The site posed a problem of mixed chemistry: aromatic and aliphatic side chains lay among histidines and charges of both signs, so a binder had to cover nonpolar surface while accommodating the polar groups beside it. The target was a phospholipase C/D domain-containing protein from Butyrivibrio, possibly a single domain of it, and the binder was a 63-residue minibinder.

Target sequence: MALQMVHMEIAYRLIDKLDITEGKEQFILGSVAPDSVHFRDPYLVEEKIHTHLFEGCGTWSDTDDYDRWKSNIAEFRDKYAIKEPDPVKRAFLLGICVHCWTDYCNDVLVWRALQKKYIPQMTTQEFRENYYPEARLLDQWLHQNSENTKEIMSLLEQSKPVDFEDYLRAEDIEKTKQHLLHVQYDVPKADISGNKFYPKEMMTELIDAVVTDPML

Starting binder sequence: MKKYSFEEKVEVVKKYIEENPEDFYGFGGLARSVVVAKRLLGLPKDEDPFSFEELRELRRKLF

Predicted structure:
Amino acid sequence: MALQMVHMEIAYRLIDKLDITEGKEQFILGSVAPDSVHFRDPYLVEEKIHTHLFEGCGTWSDTDDYDRWKSNIAEFRDKYAIKEPDPVKRAFLLGICVHCWTDYCNDVLVWRALQKKYIPQMTTQEFRENYYPEARLLDQWLHQNSENTKEIMSLLEQSKPVDFEDYLRAEDIEKTKQHLLHVQYDVPKADISGNKFYPKEMMTELIDAVVTDPML
Amino acid sequence: MKKYSFEEKVEVVKKYIEENPEDFYGFGGLARSVVVAKRLLGLPKDEDPFSFEELRELRRKLF
Repeated sequence: MALQMVHMEIAYRLIDKLDITEGKEQFILGSVAPDSVHFRDPYLVEEKIHTHLFEGCGTWSDTDDYDRWKSNIAEFRDKYAIKEPDPVKRAFLLGICVHCWTDYCNDVLVWRALQKKYIPQMTTQEFRENYYPEARLLDQWLHQNSENTKEIMSLLEQSKPVDFEDYLRAEDIEKTKQHLLHVQYDVPKADISGNKFYPKEMMTELIDAVVTDPML
Repeated sequence: MKKYSFEEKVEVVKKYIEENPEDFYGFGGLARSVVVAKRLLGLPKDEDPFSFEELRELRRKLF
């Protein structure tokens, strides 16, 4: 699973290619909205599966059926995003699609690739304990070093959380938005020179791959 | 109504993470810490357990 600045950077780079002329702020918001389920009480992994369009694809973080995940994303796009006449709401829904496709690509290009490299030398738990600190640090580094950060965060500030069907709740998205604006990236300079498991080049290759082929 | 120091709140979250480490990876770790703290401290539904400044410090200590 990719982290939030990675999602927003990818979405931002896709604005022109996807012809997002209205609702750029909602496109950025949609690109981080699926993870808003983490603010729910109780948190249920089934609800994360739903917002990530992962039904029938396996266990979360242990994908069995990549073709089904790709089909689920296409079905959501065709059912909701393509058919939405309001360009601002359509931008939000396309943002959801970009989030899920980015997580699909992260699973293939980063998560599984690193698992194959380091498991069985360590347990899944030990792998996660090494992976996530480095992934977080790269995400913070991206926020500090992307030429797009100021515009991305300005768009996020302008965005308006909305409910969507049984997928998303405006209350959860509001908490996510405020957390990203005020907590997540107010950090010291990120020093990625110590990264062993997740080199910067893997992150930039993921970003480039999704921007080149967004499946939308 | 009992007020909790930041250190008391951090200790509650830290013990829960030590017992449930799988629940706290990625973006969800800090979000789940907010939810867990609210539940375990018995706070009202609309009360935040941490200010933004406290959340930044929580991240530095635990993540």

All structures and outcomes came from a computer model's assessment of predicted interfaces, and none was measured. Each trial was made from, and compared with, the best design so far, called the parent sequence.

## Trial 1: positions 26, 27 and 32

The binder received G to K at position 26, F to Y at position 27 and R to D at position 32. In a loop, G26 had grazed the target while F27 lay against target Q4, D35, F39 and T176. R32, in helix 3, had rested on target H38 and Y43.

The variant was far inferior by the score and could not be placed reliably on the target. Crowding in the loop or the charge reversal might have been responsible, but their effects could not be separated.

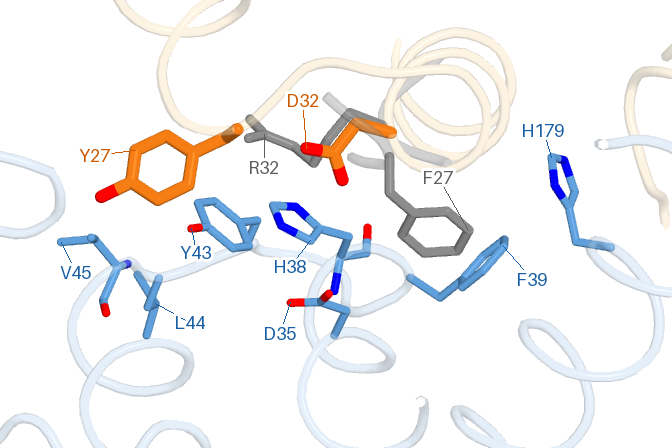
F to Y at position 27 and R to D at position 32 are overlaid on the parent's pose near target D35, H38, F39 and Y43, with old side chains gray, new ones orange and target residues blue. Here and below, any dashes link polar atoms that lie close in one sampled model; the text goes by what most predictions agree on, which may be fewer bonds.

## Trial 2: positions 25 and 63

Y to Q at position 25 was paired with F to H at position 63. Binder Y25, in helix 2, had hydrogen-bonded to target Q125 and leaned on R128 and Y132. The backbone of the binder's terminal F63 had bonded to target R136.

This pair underperformed badly in silico, leaving no trustworthy pose. Lost aromatic packing at position 25 was one possible cause.

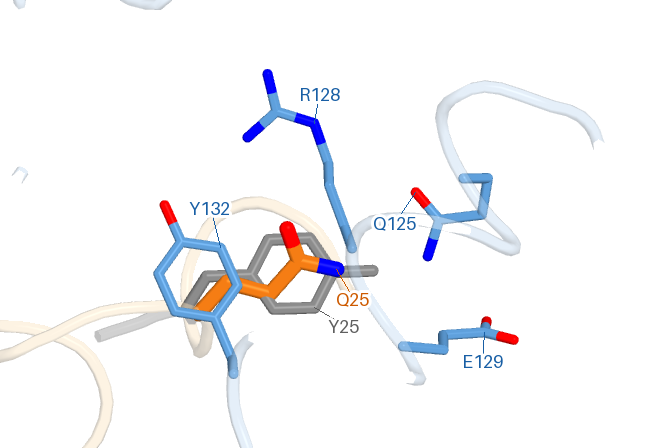
Y to Q at position 25 is shown with target Q125, R128 and Y132.

## Trial 3: position 31

The substitution was A to Y at position 31, where helix 3 met target H38 and F39.

It underperformed the parent sequence in silico. The tyrosine kept both contacts and reached target H179, but binder Y25 lost target Q125 and R128, and binder F27 lost target F39. Despite some gains elsewhere, the large ring probably displaced the binder from a snug fit.

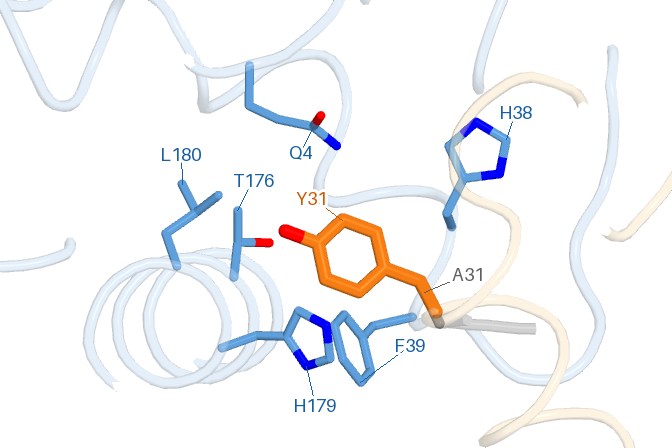
A to Y at position 31 is shown with target H38, F39 and H179.

## Trial 4: positions 52 and 63

F to Y at position 52 accompanied F to A at position 63. Binder F52, in helix 4, had covered target H182 and V183, and binder F63 had made its backbone bond to target R136.

By the score, the result was inferior. Binder Y52 retained only target H182, A63 made no lasting contact, and R56 slipped off target V183. Poorer coverage of that valine or a loosened terminus could each have contributed.

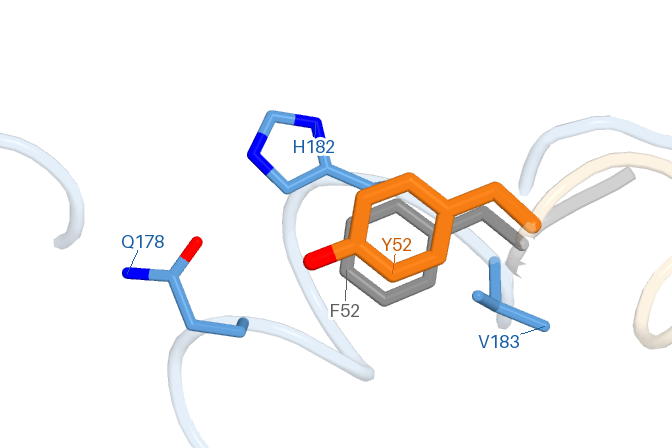
F to Y at position 52 is shown with target Q178, H182 and V183.

## Trial 5: position 35

V to K at position 35 replaced a helix 3 residue that had sat against target F39 and D41.

The design underperformed by a wide margin in silico, and its placement was uncertain. Although the target's aspartate offered a possible charge partner, a long, charged lysine apparently could not replace compact packing beside the phenylalanine.

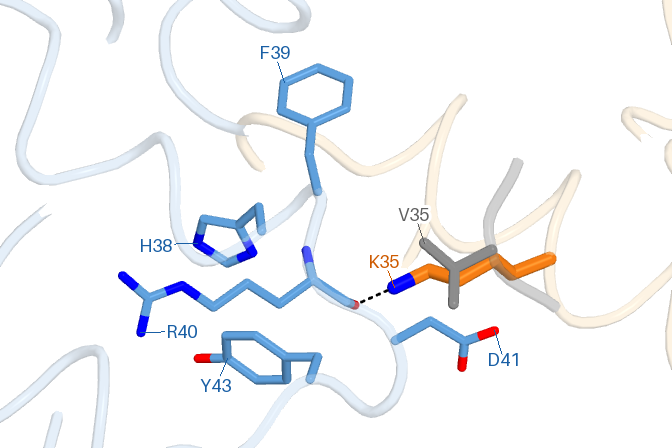
V to K at position 35 is shown with target F39, R40 and D41.

## Trial 6: position 24

F to K at position 24 altered a helix 2 residue with no persistent target contact.

The score was essentially unchanged, and the parent sequence was retained. The lysine also stayed clear of the target, which probably explained the tolerance. Elsewhere, binder F52 gained target Q178, while binder Y25 lost its bond to target Q125.

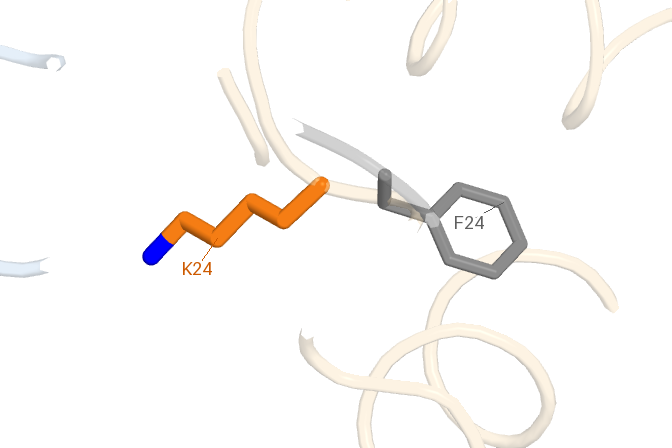
F to K at position 24 is shown with no target residue near enough to draw.

## Trial 7: positions 32 and 52

R to Y at position 32 was combined with F to T at position 52. The arginine had contacted target H38 and Y43, and the phenylalanine target H182 and V183.

The combination proved far inferior by the score. No dependable pose emerged, so the cost could not be traced to either patch.

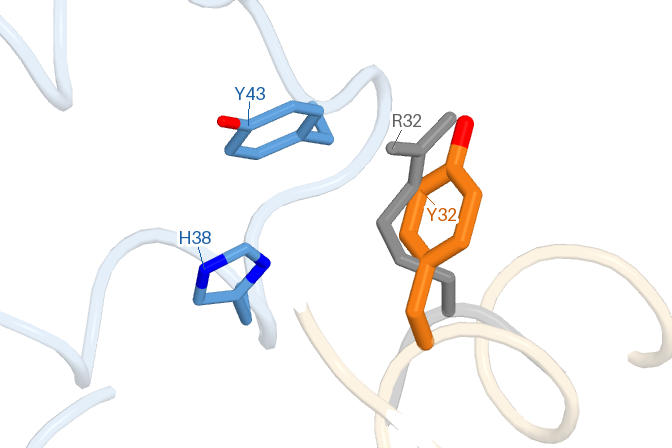
R to Y at position 32 is shown with target H38 and Y43.

## Trial 8: positions 32 and 55

The substitutions were R to H at position 32, facing target H38 and Y43, and L to M at position 55, where helix 4 touched target V183.

In silico, the variant underperformed severely and lacked a credible pose. Every replacement of binder R32 had fared this way, suggesting that its long, cationic side chain suited the target's rings, although it was never changed alone.

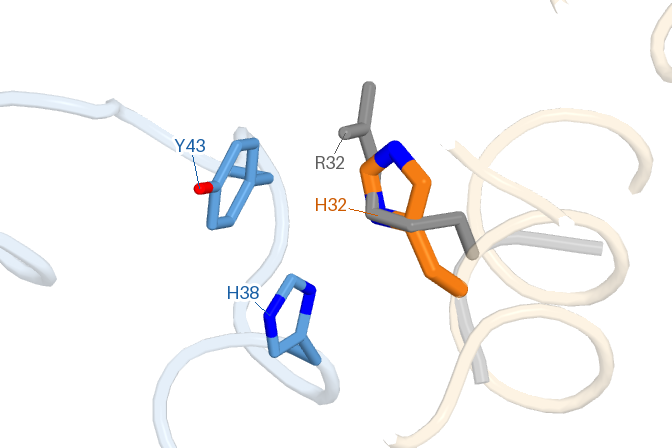
R to H at position 32 is shown with target H38 and Y43.

## Trial 9: position 25

Y to D at position 25 exchanged the ring that had contacted target Q125, R128 and Y132 for a short acid.

This design was inferior by the score. The aspartate formed a salt bridge with target R128 and still touched Y132, but the Q125 bond was gone, as was binder R56's contact with target V183. The new ion pair seemingly did not repay those losses.

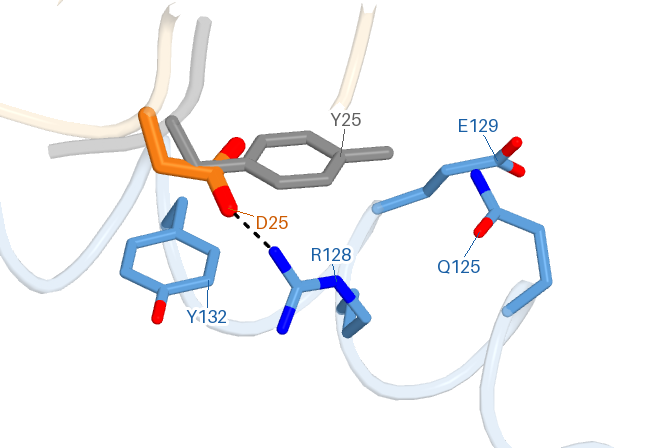
Y to D at position 25 is shown with target Q125, R128 and Y132.

## Trial 10: positions 24, 25 and 34

F to K at position 24 and Y to D at position 25 were joined by V to E at position 34, in helix 3. Of the old residues, only Y25 had steadily engaged the target, at Q125, R128 and Y132.

The variant outperformed in silico and became the parent sequence. Binder E34 formed a salt bridge with target K175 and a hydrogen bond with H179. Binder D25 paired with target R128, and binder K24 brushed target R136. Since neither of the other substitutions had helped alone, the glutamate's reach to new polar partners was the likeliest explanation, though it was not tested separately and the three may have cooperated.

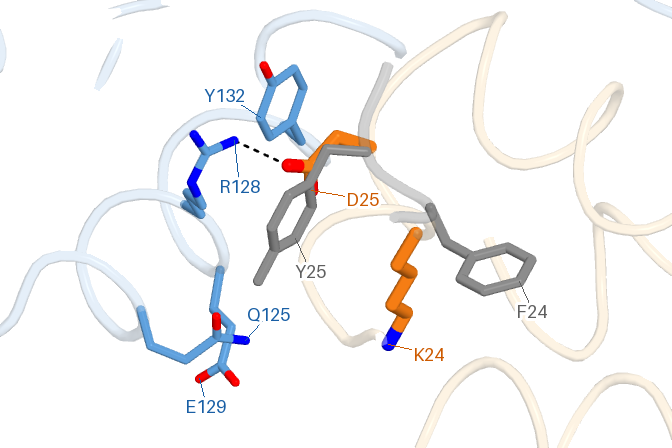
Y to D at position 25 and F to K at position 24 are shown with target Q125, R128 and Y132.

## Trial 11: positions 25, 28 and 60

This trial made D to V at position 25, G to N at position 28 and R to K at position 60. The aspartate had engaged target R128 and Y132. The loop glycine had only skimmed target H38, and the helix 4 arginine target D186.

The set underperformed the new parent sequence in silico. Binder N28 gained a hydrogen bond to target H38, but V25 kept only target Y132, and K60 made no steady contact. Losing the salt bridge may have outweighed the added bond.

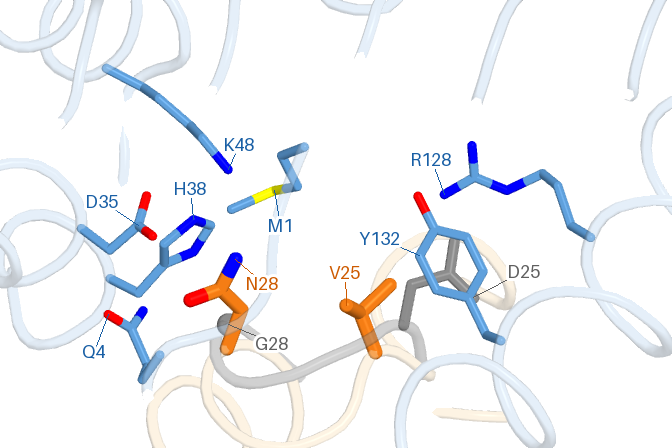
G to N at position 28 and D to V at position 25 are shown with target H38, R128 and Y132.

## Trial 12: positions 31, 39 and 63

A to L at position 31, R to D at position 39 and F to Q at position 63 came together. The alanine had touched target H38 and F39, the helix 3 arginine had paired with target D41, and the phenylalanine's backbone had bonded to target R136.

The outcome was far inferior by the score. Binder D39 now faced the like-charged target D41, although binder K38 took over the salt bridge. The leucine kept the alanine's contacts, but the terminal bond vanished and binder F27 lost much of its packing. Repulsion and crowding were both plausible causes.

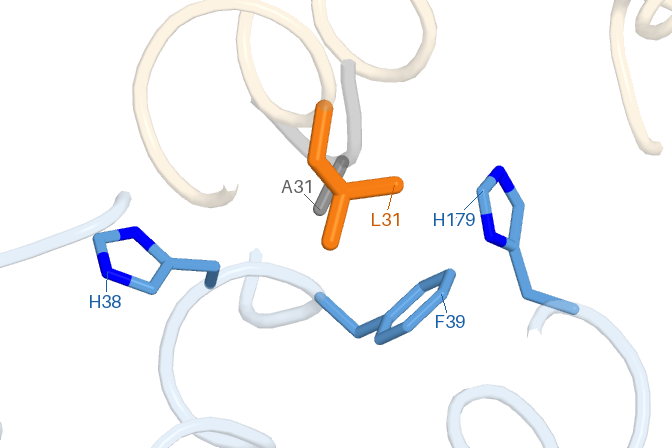
A to L at position 31 is shown with target H38, F39 and H179.

## Trial 13: position 48

D to E at position 48 lengthened a loop residue that had formed a salt bridge with target K175.

The variant scored about level with the parent sequence and was not kept. The glutamate scarcely reached the lysine, perhaps at little cost because binder E34 also paired with it.

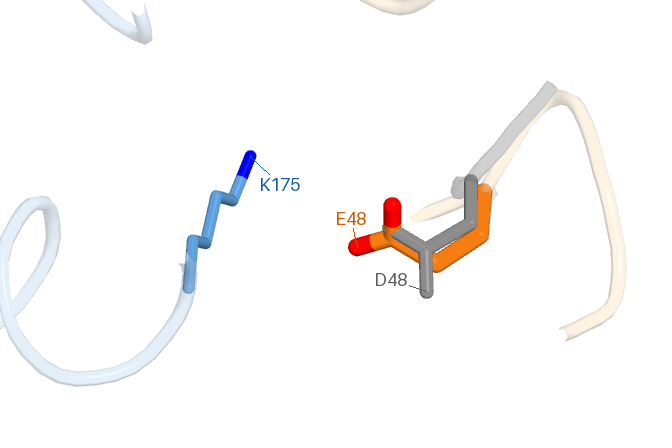
D to E at position 48 is shown with target K175.

## Trial 14: position 25

D to V at position 25 was made alone, replacing the acid beside target R128 and Y132.

It underperformed in silico. The valine touched target Y132 but lost the salt bridge, with no other contacts changing. Nonpolar contact alone seemed insufficient here, since both tyrosine and aspartate had also supplied a polar interaction.

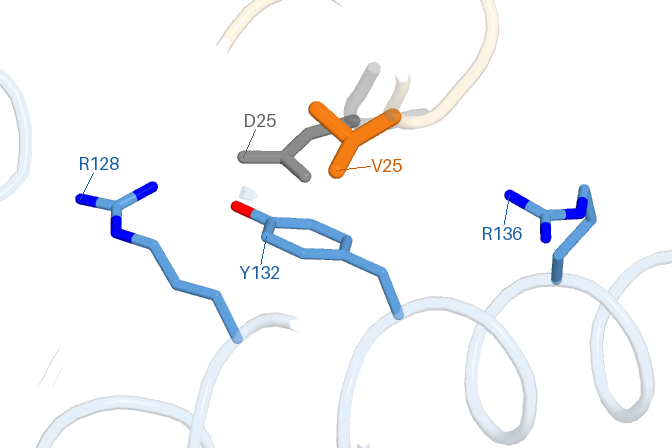
D to V at position 25 is shown with target R128, Y132 and R136.

## Trial 15: position 59

R to N at position 59 changed a helix 4 residue that lay against target V187 in the parent sequence.

No clear difference appeared in the score, so the parent sequence stood. The asparagine only grazed target V183, Q184 and V187. New bonds between binder R60 and target D186 may have compensated.

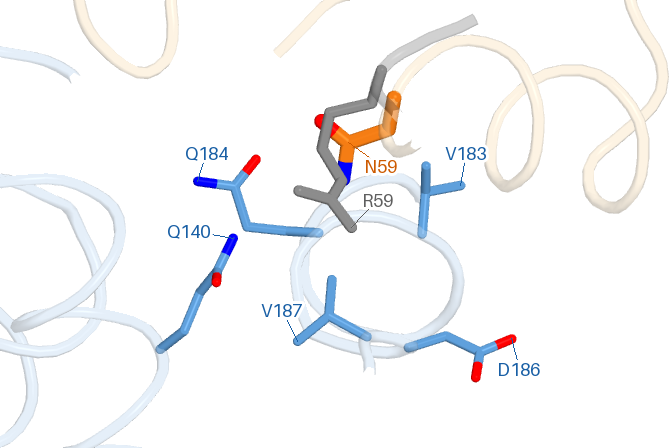
R to N at position 59 is shown with target V183, Q184, D186 and V187.

## Trial 16: position 59

R to Q at position 59 replaced the same arginine beside target V187.

This variant was superior by the score and was carried forward. The glutamine hydrogen-bonded to the backbone of target Q184. Being one methylene longer than asparagine probably brought its amide within reach.

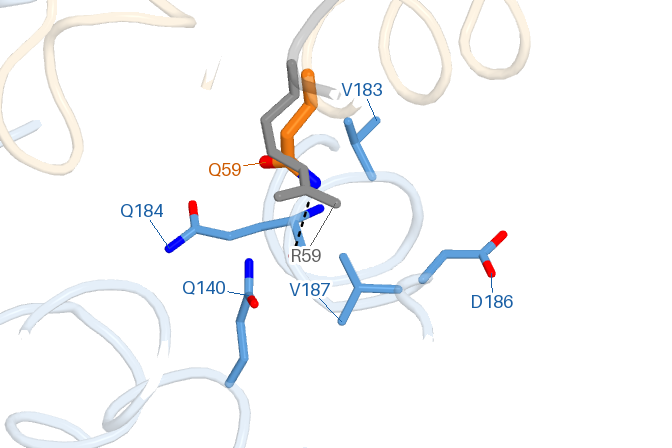
R to Q at position 59 is shown with target V183, Q184 and V187.

## Trial 17: positions 17 and 27

I to L at position 17 was coupled with F to L at position 27. The helix 1 isoleucine had no stable target contact, whereas the loop phenylalanine had lain against target Q4, D35, F39 and T176.

The pair outperformed the parent sequence in silico, and both were kept. Binder L27 settled against target M1 and L3, and the backbone of binder E22 bonded to target R128. Binder D25 traded its salt bridge and its contact with target Y132 for a bond to target Q125 and packing against R128. A smaller hydrophobe may have let this region reseat, though an internal effect of L17 could not be excluded.

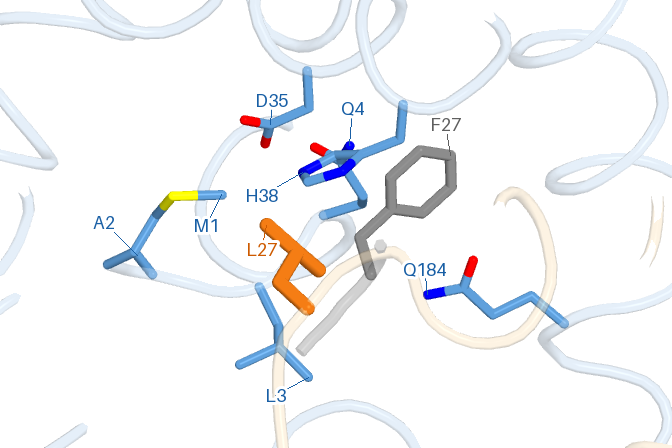
F to L at position 27 is shown with target M1, L3, Q4 and D35.

## The resulting design

Trial 17 gave the best design, far superior to the start by the score and with a confidently predicted interface. It carried the new residues L17, K24, D25, L27, E34 and Q59.

Final binder sequence: MKKYSFEEKVEVVKKYLEENPEDKDGLGGLARSEVVAKRLLGLPKDEDPFSFEELRELQRKLF

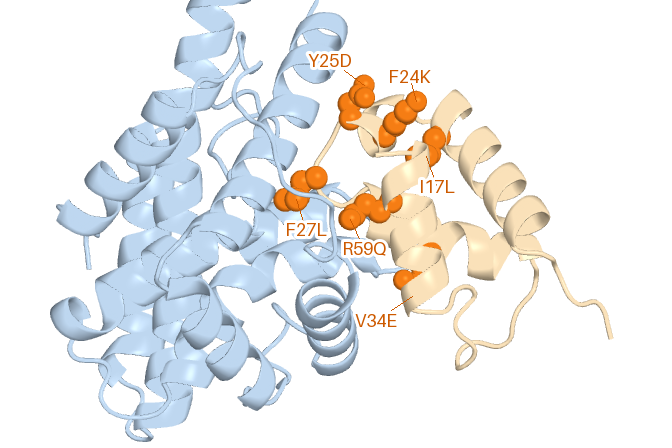
The whole final complex is shown with the target pale blue, the binder pale orange and side chains that differ from the start as orange spheres.

## What the target wanted

The predictions favored compact nonpolar packing bordered by matched polar groups. On binder helix 3, that meant a small A31 and a compact V35 against target F39, with R32 along target H38 and Y43. Opposite charges flanked them, binder R39 meeting target D41 and binder E34 reaching target K175 and H179.

On helix 4, hydrophobic F52 and L55 covered target V183, R56 paired with target D186, and Q59 offered an amide long enough to reach the backbone of target Q184. The best design also placed leucine at loop position 27 against the target's N-terminus, and a side chain capable of polar bonding at position 25.

The predictions disfavored tyrosine at binder position 31, lysine at 35 and valine at 25. They also argued against replacing R32, F52 or F63, or putting an acid at 39, though that evidence came only from combined substitutions. A new contact did not ensure better predicted binding when existing ones were lost along the way.